# Designing a nanobody against a DUF4160 protein

The target is a DUF4160 domain-containing protein from Longimicrobium sp., possibly just one domain of it: MPVIIREGSWRIWIHTDDHGRPHVHVYRRGARAKILLPTAGAPAGVLSRRAMTDRDAVAAVALVEVYAEELMSAWRRIHGLSETD

The starting binder is a 125-residue nanobody: QVQLQESGGGLVQAGGSLRLSCAASGRTSDLIIVGWFRQAPGKEREFVAAIIFIIDIAKYVDSVKGRFTISRDNSKNTVYLEMNSLKPEDTAVYYCGAVDYYSHGFRYPEGYDYWGQGTQVTVSS

Predicted complex (target, then binder):
């Protein structure tokens, strides 16, 4: 599974077998989180996290917001959805 | 409740360098993004660079990569844009903007809550 975004110690992945609302997996030094991609009227949000401090979770959400357009495009491409969904 | 003031603009020959400063005052502890935009005569305001504080990332428009560097003062409240290898195409009014909540995109002026008054950069051939 390719790393979609690399920023310093941060890695963002999109899993090919995930379903439901668009989300990404964010990793840093053994910490991990699932983060919902932002949609119209709703910012990115944490679905779950493991071994991640509150500060790192805020940073992970900010990182997803920074790359939101790229991540949504990649999500749609990987799961076969149109850009208009 | 946040005020921004740019400085450091001026006239410089092609190939030259300038450093712009964006000084922030007021309730600056909540700022998460500071960005630089520019507007040339007859053109729309365009993204140049941004620094995202909480994750310490800088992003640039492709046309300035390798020439411009955005950074901040460790003592707080000032963001710099170092501009090297300047070209006549870089001539514009440069604006800094700031965000204290998550926005839809750091590349779009509409996502910024606070703006400075602008500083003119003129690059002669």
């Amino acid at each position: 599974m390719p790393v979609i975004i690399r920023e310093g110690s941060w890695r963002i992945w999109i899993h090919t077998d995930d379903h439901g609302r668009p989300h990404v997996h964010v990793y840093r030094r053994g910490a991990r989180a699932k983060i919902l991609l932002p949609t119209a009227g709703a910012p990115a949000g944490v679905l779950s996290r493991r071994a991640m401090t509150d500060r790192d979770a805020v940073a992970a959400v900010a990182l997803v917001e920074v790359y939101a357009e790229e991540l949504m495009s990649a999500w749609r491409r990987i799961h076969g959805l149109s850009e208009t969904d | 409740q946040v005020q921004l003031q740019e400085s450091g603009g001026g006239l410089v020959q092609a190939g030259g360098s300038l450093r712009l400063s964006c000084a922030a005052s007021g309730r600056t502890s909540d700022l998460i993004i500071v960005g630089w935009f520019r507007q040339a005569p007859g053109k729309e305001r365009e993204f140049v660079a941004a620094i995202i504080f909480i994750i310490d990332i800088a992003k640039y428009v492709d046309s300035v990569k390798g020439r411009f560097t955005i950074s901040r003062d460790n003592s707080k409240n000032t963001v710099y844009l170092e501009m090297n290898s300047l070209k006549p195409e870089d001539t514009a009014v440069y604006y800094c903007g700031a965000v204290d909540y998550y926005s839809h995109g750091f590349r779009y002026p509409e996502g910024y809550d606070y703006w400075g008054q602008g500083t003119q950069v003129t690059v002669s051939s």

The site centres on a mostly hydrophobic helical face of the target. In the binder's CDR2, I54 rests on target V58 and A59, I55 on target A59, A62 and L63, and I57 on E7 in a target strand. In CDR3, Y102 covers target V61 and A62, and F106 meets target V66. Numbering is sequential along each chain and follows no antibody scheme.

All structures and binding changes here are computed, not measured. Each mutant is built on the running best and compared with it.

## CDR2 and CDR3 at the target helix

I54S replaces the CDR2 isoleucine on target V58 and A59. The binder with I54S is predicted to underperform the running best, and it has no reliable pose. A small, polar serine probably leaves those hydrophobic residues poorly covered.

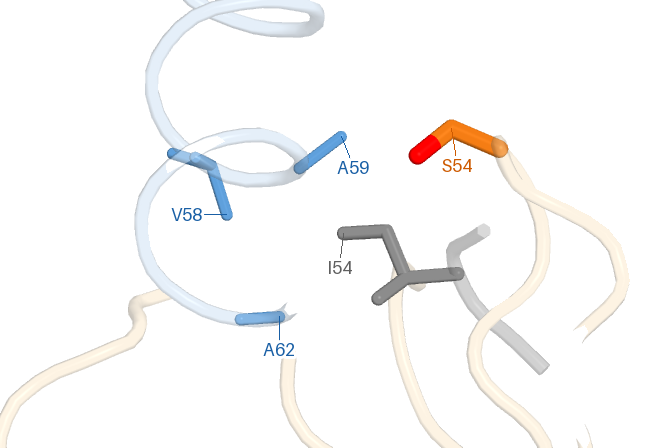
I54S beside target V58, A59 and A62, with the old side chain gray, the new one orange and target residues blue. Dashes in these pictures mark polar contacts in a single prediction; the text goes by what most predictions agree on, which may be fewer bonds.

Y102P, S103I and R107G come together in CDR3, where Y102 lies on target V61 and A62 and the other two lack stable contacts. Predicted verdict: loss. The binder cannot be placed confidently. Losing the ring or altering the backbone with proline and glycine could each be responsible.

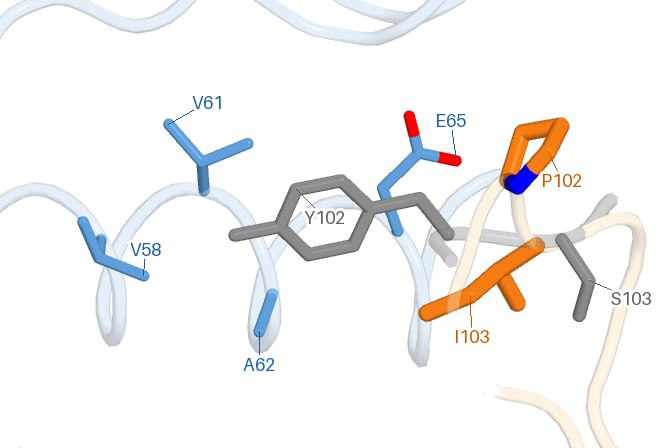
Y102P and S103I, overlaid on the earlier pose, near target V58, V61, A62 and E65.

I54T, I55V and F106M change three residues that together cover target V58, A59, A62, L63 and V66. When binding is modelled, the result is a loss relative to the running best. The pose is uncertain. Hydrophobic contact plausibly thins across the helix, though no single substitution can be blamed.

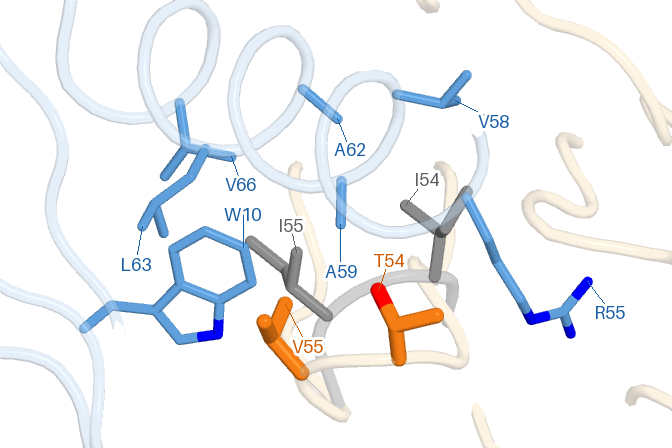
I54T and I55V near target V58, A59, A62 and L63.

F106Y adds a hydroxyl to the CDR3 ring on target V66. It makes predicted binding weaker, with no dependable pose. The hydroxyl may lack room or a hydrogen-bond partner.

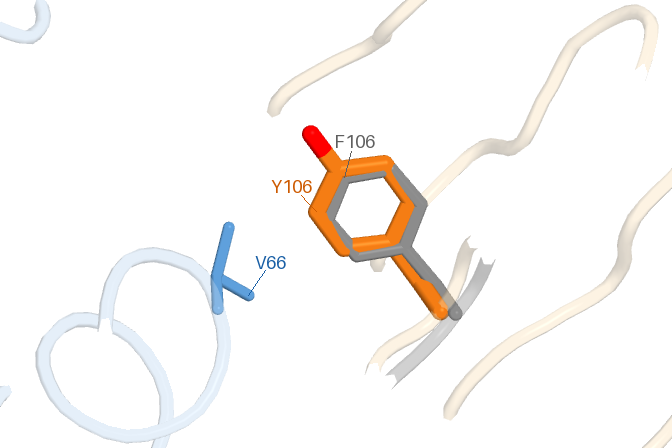
F106Y, overlaid on the earlier pose, beside target V66.

I57R and Y102L alter the CDR2 contact with target E7 and the CDR3 contact with target V61 and A62. This mutant is expected to underperform the running best. Arginine could in principle pair with E7, but no trustworthy pose emerges, and its effect cannot be separated from losing the tyrosine.

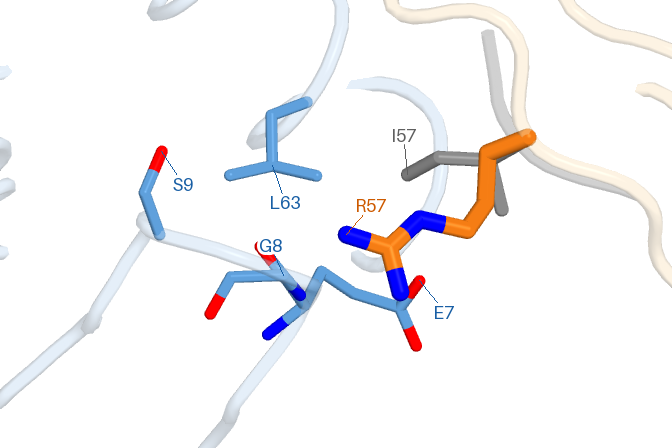
I57R, overlaid on the earlier pose, near target E7, G8, S9 and L63.

Y108E changes a CDR3 residue with no consistent target contact. The computed verdict is a loss, and the placement is unresolved. The contacts don't explain this, although repulsion from nearby target E69 is conceivable.

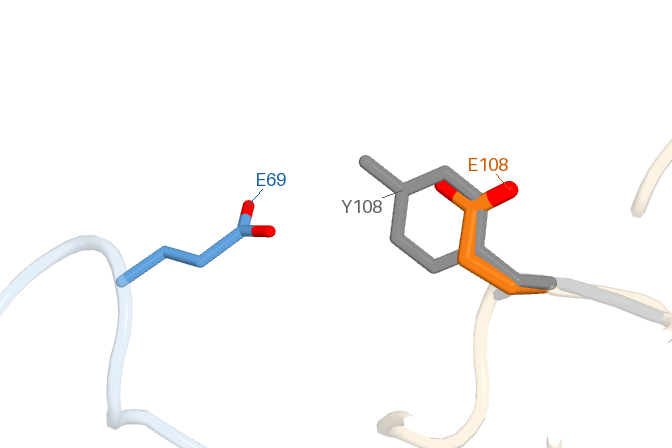
Y108E, overlaid on the earlier pose, near target E69.

I54V shortens the side chain on target V58 and A59, and comes with Y108E, which replaces the non-contacting tyrosine. For this pair, the prediction is a loss relative to the running best, without a settled pose. Y108E already loses alone, so this says little about valine.

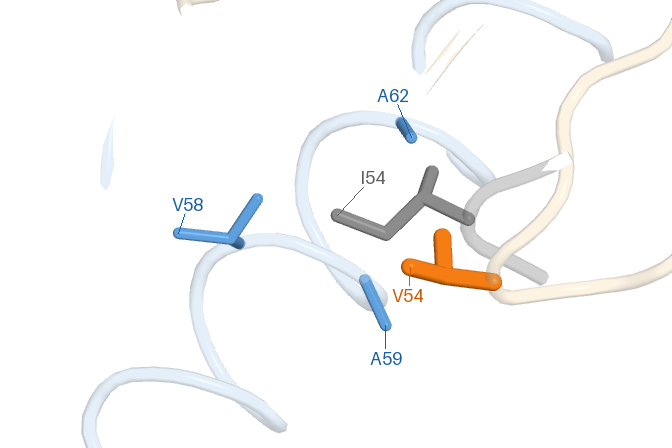
I54V beside target V58, A59 and A62.

F106W enlarges the ring on target V66, while Y108N replaces a tyrosine with no regular partner. Together they make modelled binding weaker and leave the pose in doubt. As with F106Y, extra bulk may fit poorly, but asparagine could also be the cause.

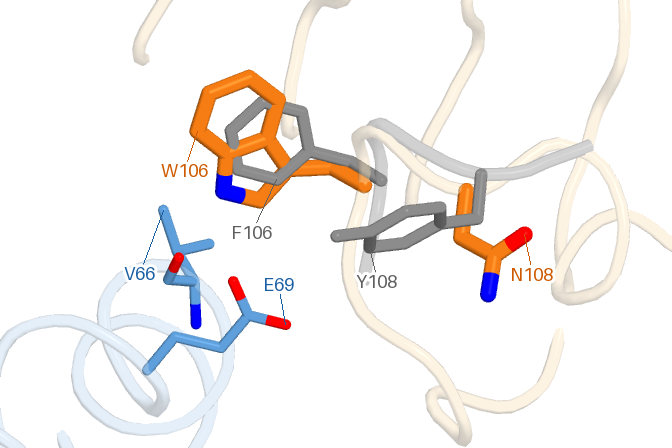
F106W and Y108N, overlaid on the earlier pose, near target V66 and E69.

I52W and S103F add aromatics at a CDR2 residue that grazes target V66 and a CDR3 residue without lasting contact. The mutant is predicted to fall short of the running best. No convincing pose appears, perhaps because one of the rings crowds the interface or distorts its loop.

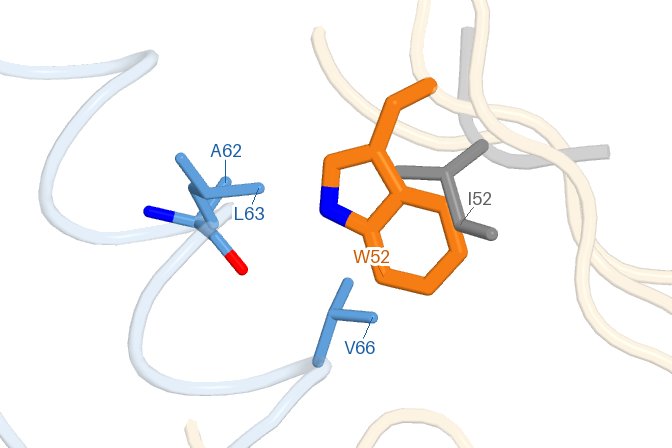
I52W near target A62, L63 and V66.

## The middle of CDR3 and its CDR2 neighbours

H104G removes a CDR3 side chain that has no stable target contact. Predicted verdict: gain. G104 only brushes target P43, V61 and E65, but binder Y102 now hydrogen-bonds to target E65, and binder R107 to that residue's backbone. Glycine's small size and flexibility probably let the loop settle against the helix, so its neighbours make the useful contacts. The running best now carries H104G.

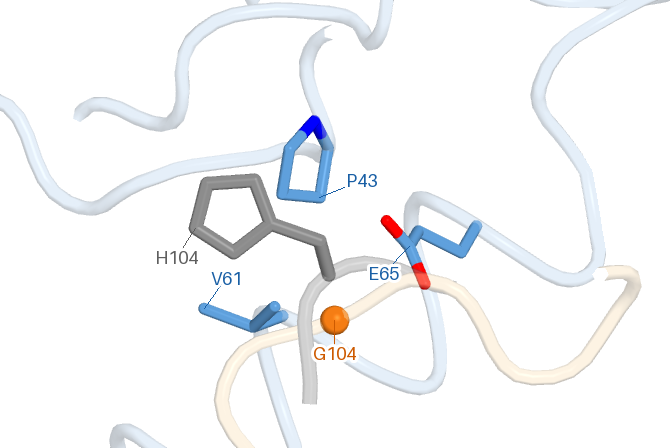
H104G near target P43, V61 and E65, with the old binder overlaid on the new pose.

I52G strips a CDR2 side chain that now lightly touches target A62 and V66. The modelled result is a large loss relative to the running best, with no credible pose. Such faint contacts hardly explain it. Isoleucine may support the shape of CDR2, which tryptophan could also have disturbed.

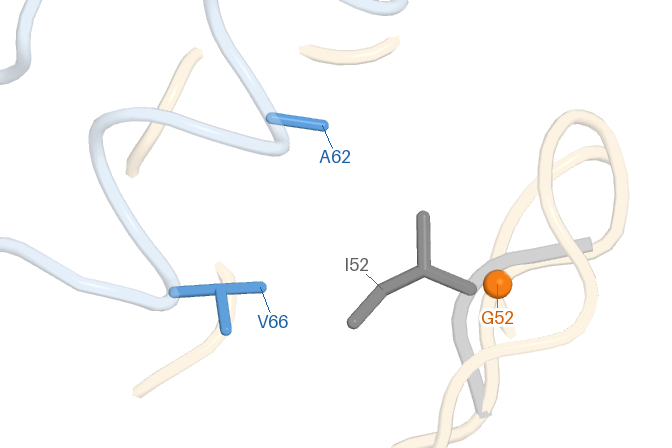
I52G, overlaid on the earlier pose, near target A62 and V66.

Y102K and G105F change two CDR3 residues. Y102 covers target V58, V61 and A62 and hydrogen-bonds to target E65, which also bonds to the backbone of binder G105. The pair makes predicted binding weaker. K102 merely grazes target V58, and F105 lies against target P43 and E65. The binder shifts, gaining contacts with target R55 and Y67, while binder I54 loses target R55 and V58, and binder I55 loses target A59. The new contacts apparently do not replace the lost hydrogen bonds and helix packing.

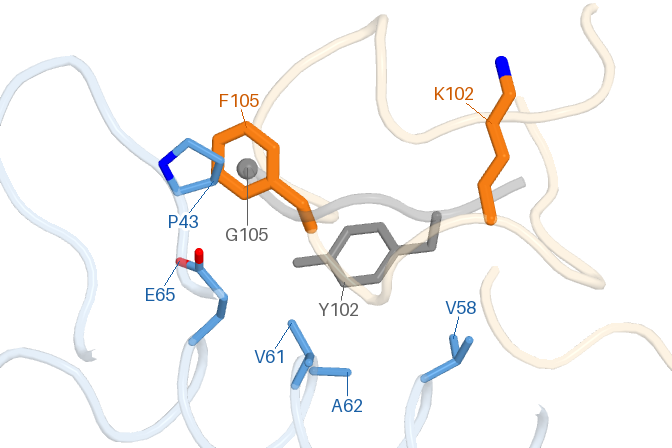
Y102K and G105F near target P43, V58, V61, A62 and E65.

I57K puts a positive charge in CDR2 where isoleucine touches target E7 and V66. The binder with I57K is predicted to roughly match the running best, so the substitution is not kept here. K57 packs against target E7, forms a salt bridge with it and hydrogen-bonds to target Y67. Binder R107 also pairs with target E69. Losing the V66 contact and stripping water from charged groups may offset these additions.

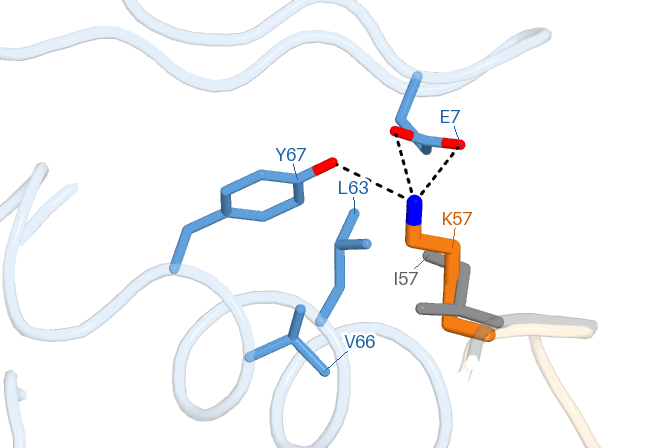
I57K near target E7, L63, V66 and Y67.

I55V trims the CDR2 residue on target A59, A62 and L63, and G104H restores histidine where glycine skims target P43, V61 and E65. Computed verdict: a large loss, with no reliable pose. Undoing H104G probably contributes, and valine's share is unknown.

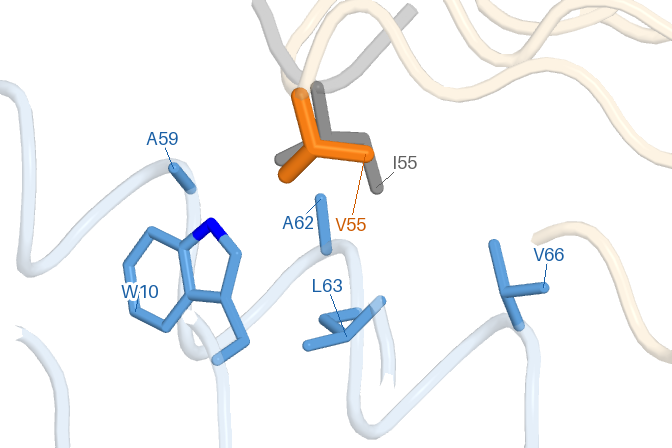
I55V near target W10, A59, A62, L63 and V66.

## The flanks of CDR3, with CDR1 and CDR2

Y101G and R107Y change a CDR3 tyrosine without steady contact and the arginine bonded to the backbone of target E65. The prediction for this mutant is approximate parity with the running best, and neither substitution is kept. G101 also lacks a stable partner, while Y107 packs against target E65. That packing may compensate for the lost hydrogen bond.

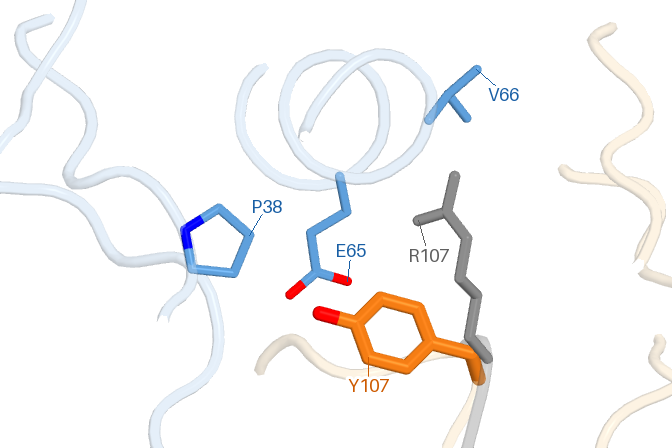
R107Y near target P38, E65 and V66.

I32H changes a CDR1 residue on target V58. It comes with R107W, at the arginine bonded to target E65's backbone, and Y108L, at the non-contacting tyrosine. Together they make predicted binding much stronger, and all three enter the running best.

W107 lies against target P38, P43 and E65 and hydrogen-bonds to the backbone of target A40, while L108 meets target G41 and P43. H32 only skims target V58, which binder Y101 now covers. Binder Y102 loses target V61, and binder D62 sits close to the like-charged target E69. The likely benefit is the grip on the target's P38–P43 loop, since tryptophan offers a broad face for prolines and an NH for the backbone. This mutant cannot divide the credit, though.

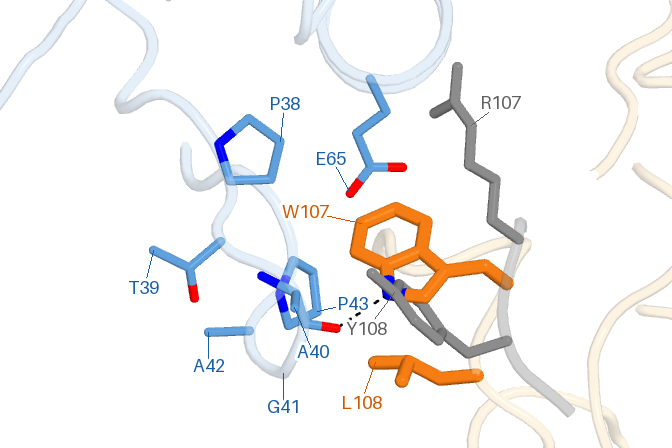
R107W and Y108L beside the target's P38–P43 loop and E65.

L108A shortens the CDR3 leucine on target G41 and P43. The binder with L108A is expected to underperform the running best. A108 has no consistent contact, and binder W107 loses its bond to target A40. Leucine therefore seems both to reach the loop and to steady its neighbour.

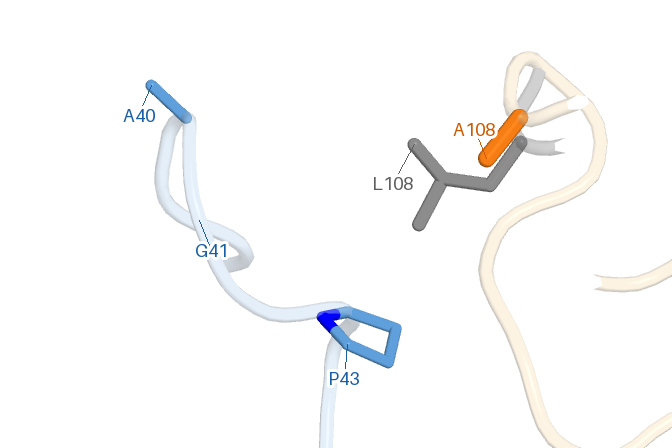
L108A near target A40, G41 and P43.

I57K, at the CDR2 isoleucine on target E7 and V66, is now paired with V99T, at a CDR3 residue without stable contact. Predicted verdict: gain, and both are kept. K57 again forms the salt bridge with target E7 and the hydrogen bond to target Y67, while T99 has no steady partner. Binder I54 moves from target A59 to A62, and binder D62 is no longer close to target E69. Since I57K was about neutral earlier, the gain could reflect V99T, the changed background or both.

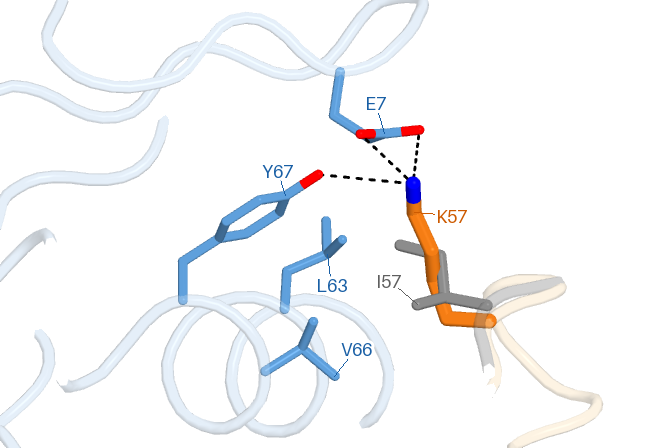
I57K near target E7, L63, V66 and Y67.

## The whole interface

The best design overall carries I32H, I57K, V99T, H104G, R107W and Y108L: QVQLQESGGGLVQAGGSLRLSCAASGRTSDLHIVGWFRQAPGKEREFVAAIIFIIDKAKYVDSVKGRFTISRDNSKNTVYLEMNSLKPEDTAVYYCGATDYYSGGFWLPEGYDYWGQGTQVTVSS

It has a confidently modelled interface and is predicted to bind far better than the start.

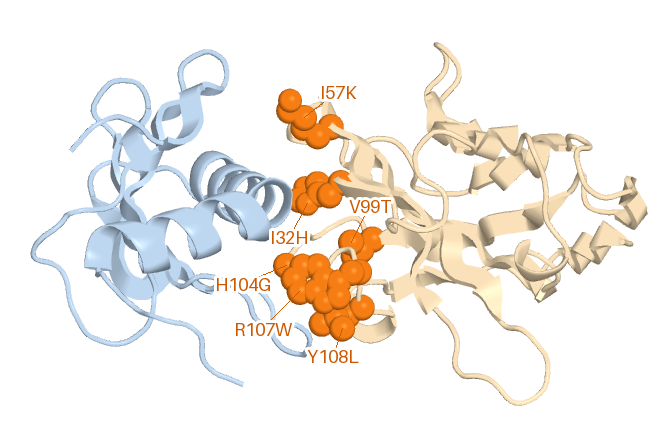
The final complex, with the target pale blue, the binder pale orange and side chains that differ from the start as orange spheres.

The predictions favor hydrophobic cover across target V58, A59, A62, L63 and V66, supplied by binder I54, I55, Y101, Y102 and F106. Target E65 suits hydrogen-bond donors, here binder Y102 and the G105 backbone, with glycine at binder position 104 apparently letting them approach.

On the target's P38–P43 loop, the models favor a large aromatic donor at binder position 107 beside leucine at 108. At the polar edge, binder K57 suits target E7 and Y67, although it shows no clear benefit alone, and binder K59 bonds to the backbone of target V66.

The single substitutions argue against binder glycine at 52, serine at 54, histidine at 104, tyrosine at 106, and glutamate or alanine at 108. Replacing binder I55 or Y102 also looks risky, though those predicted losses all come from combined substitutions.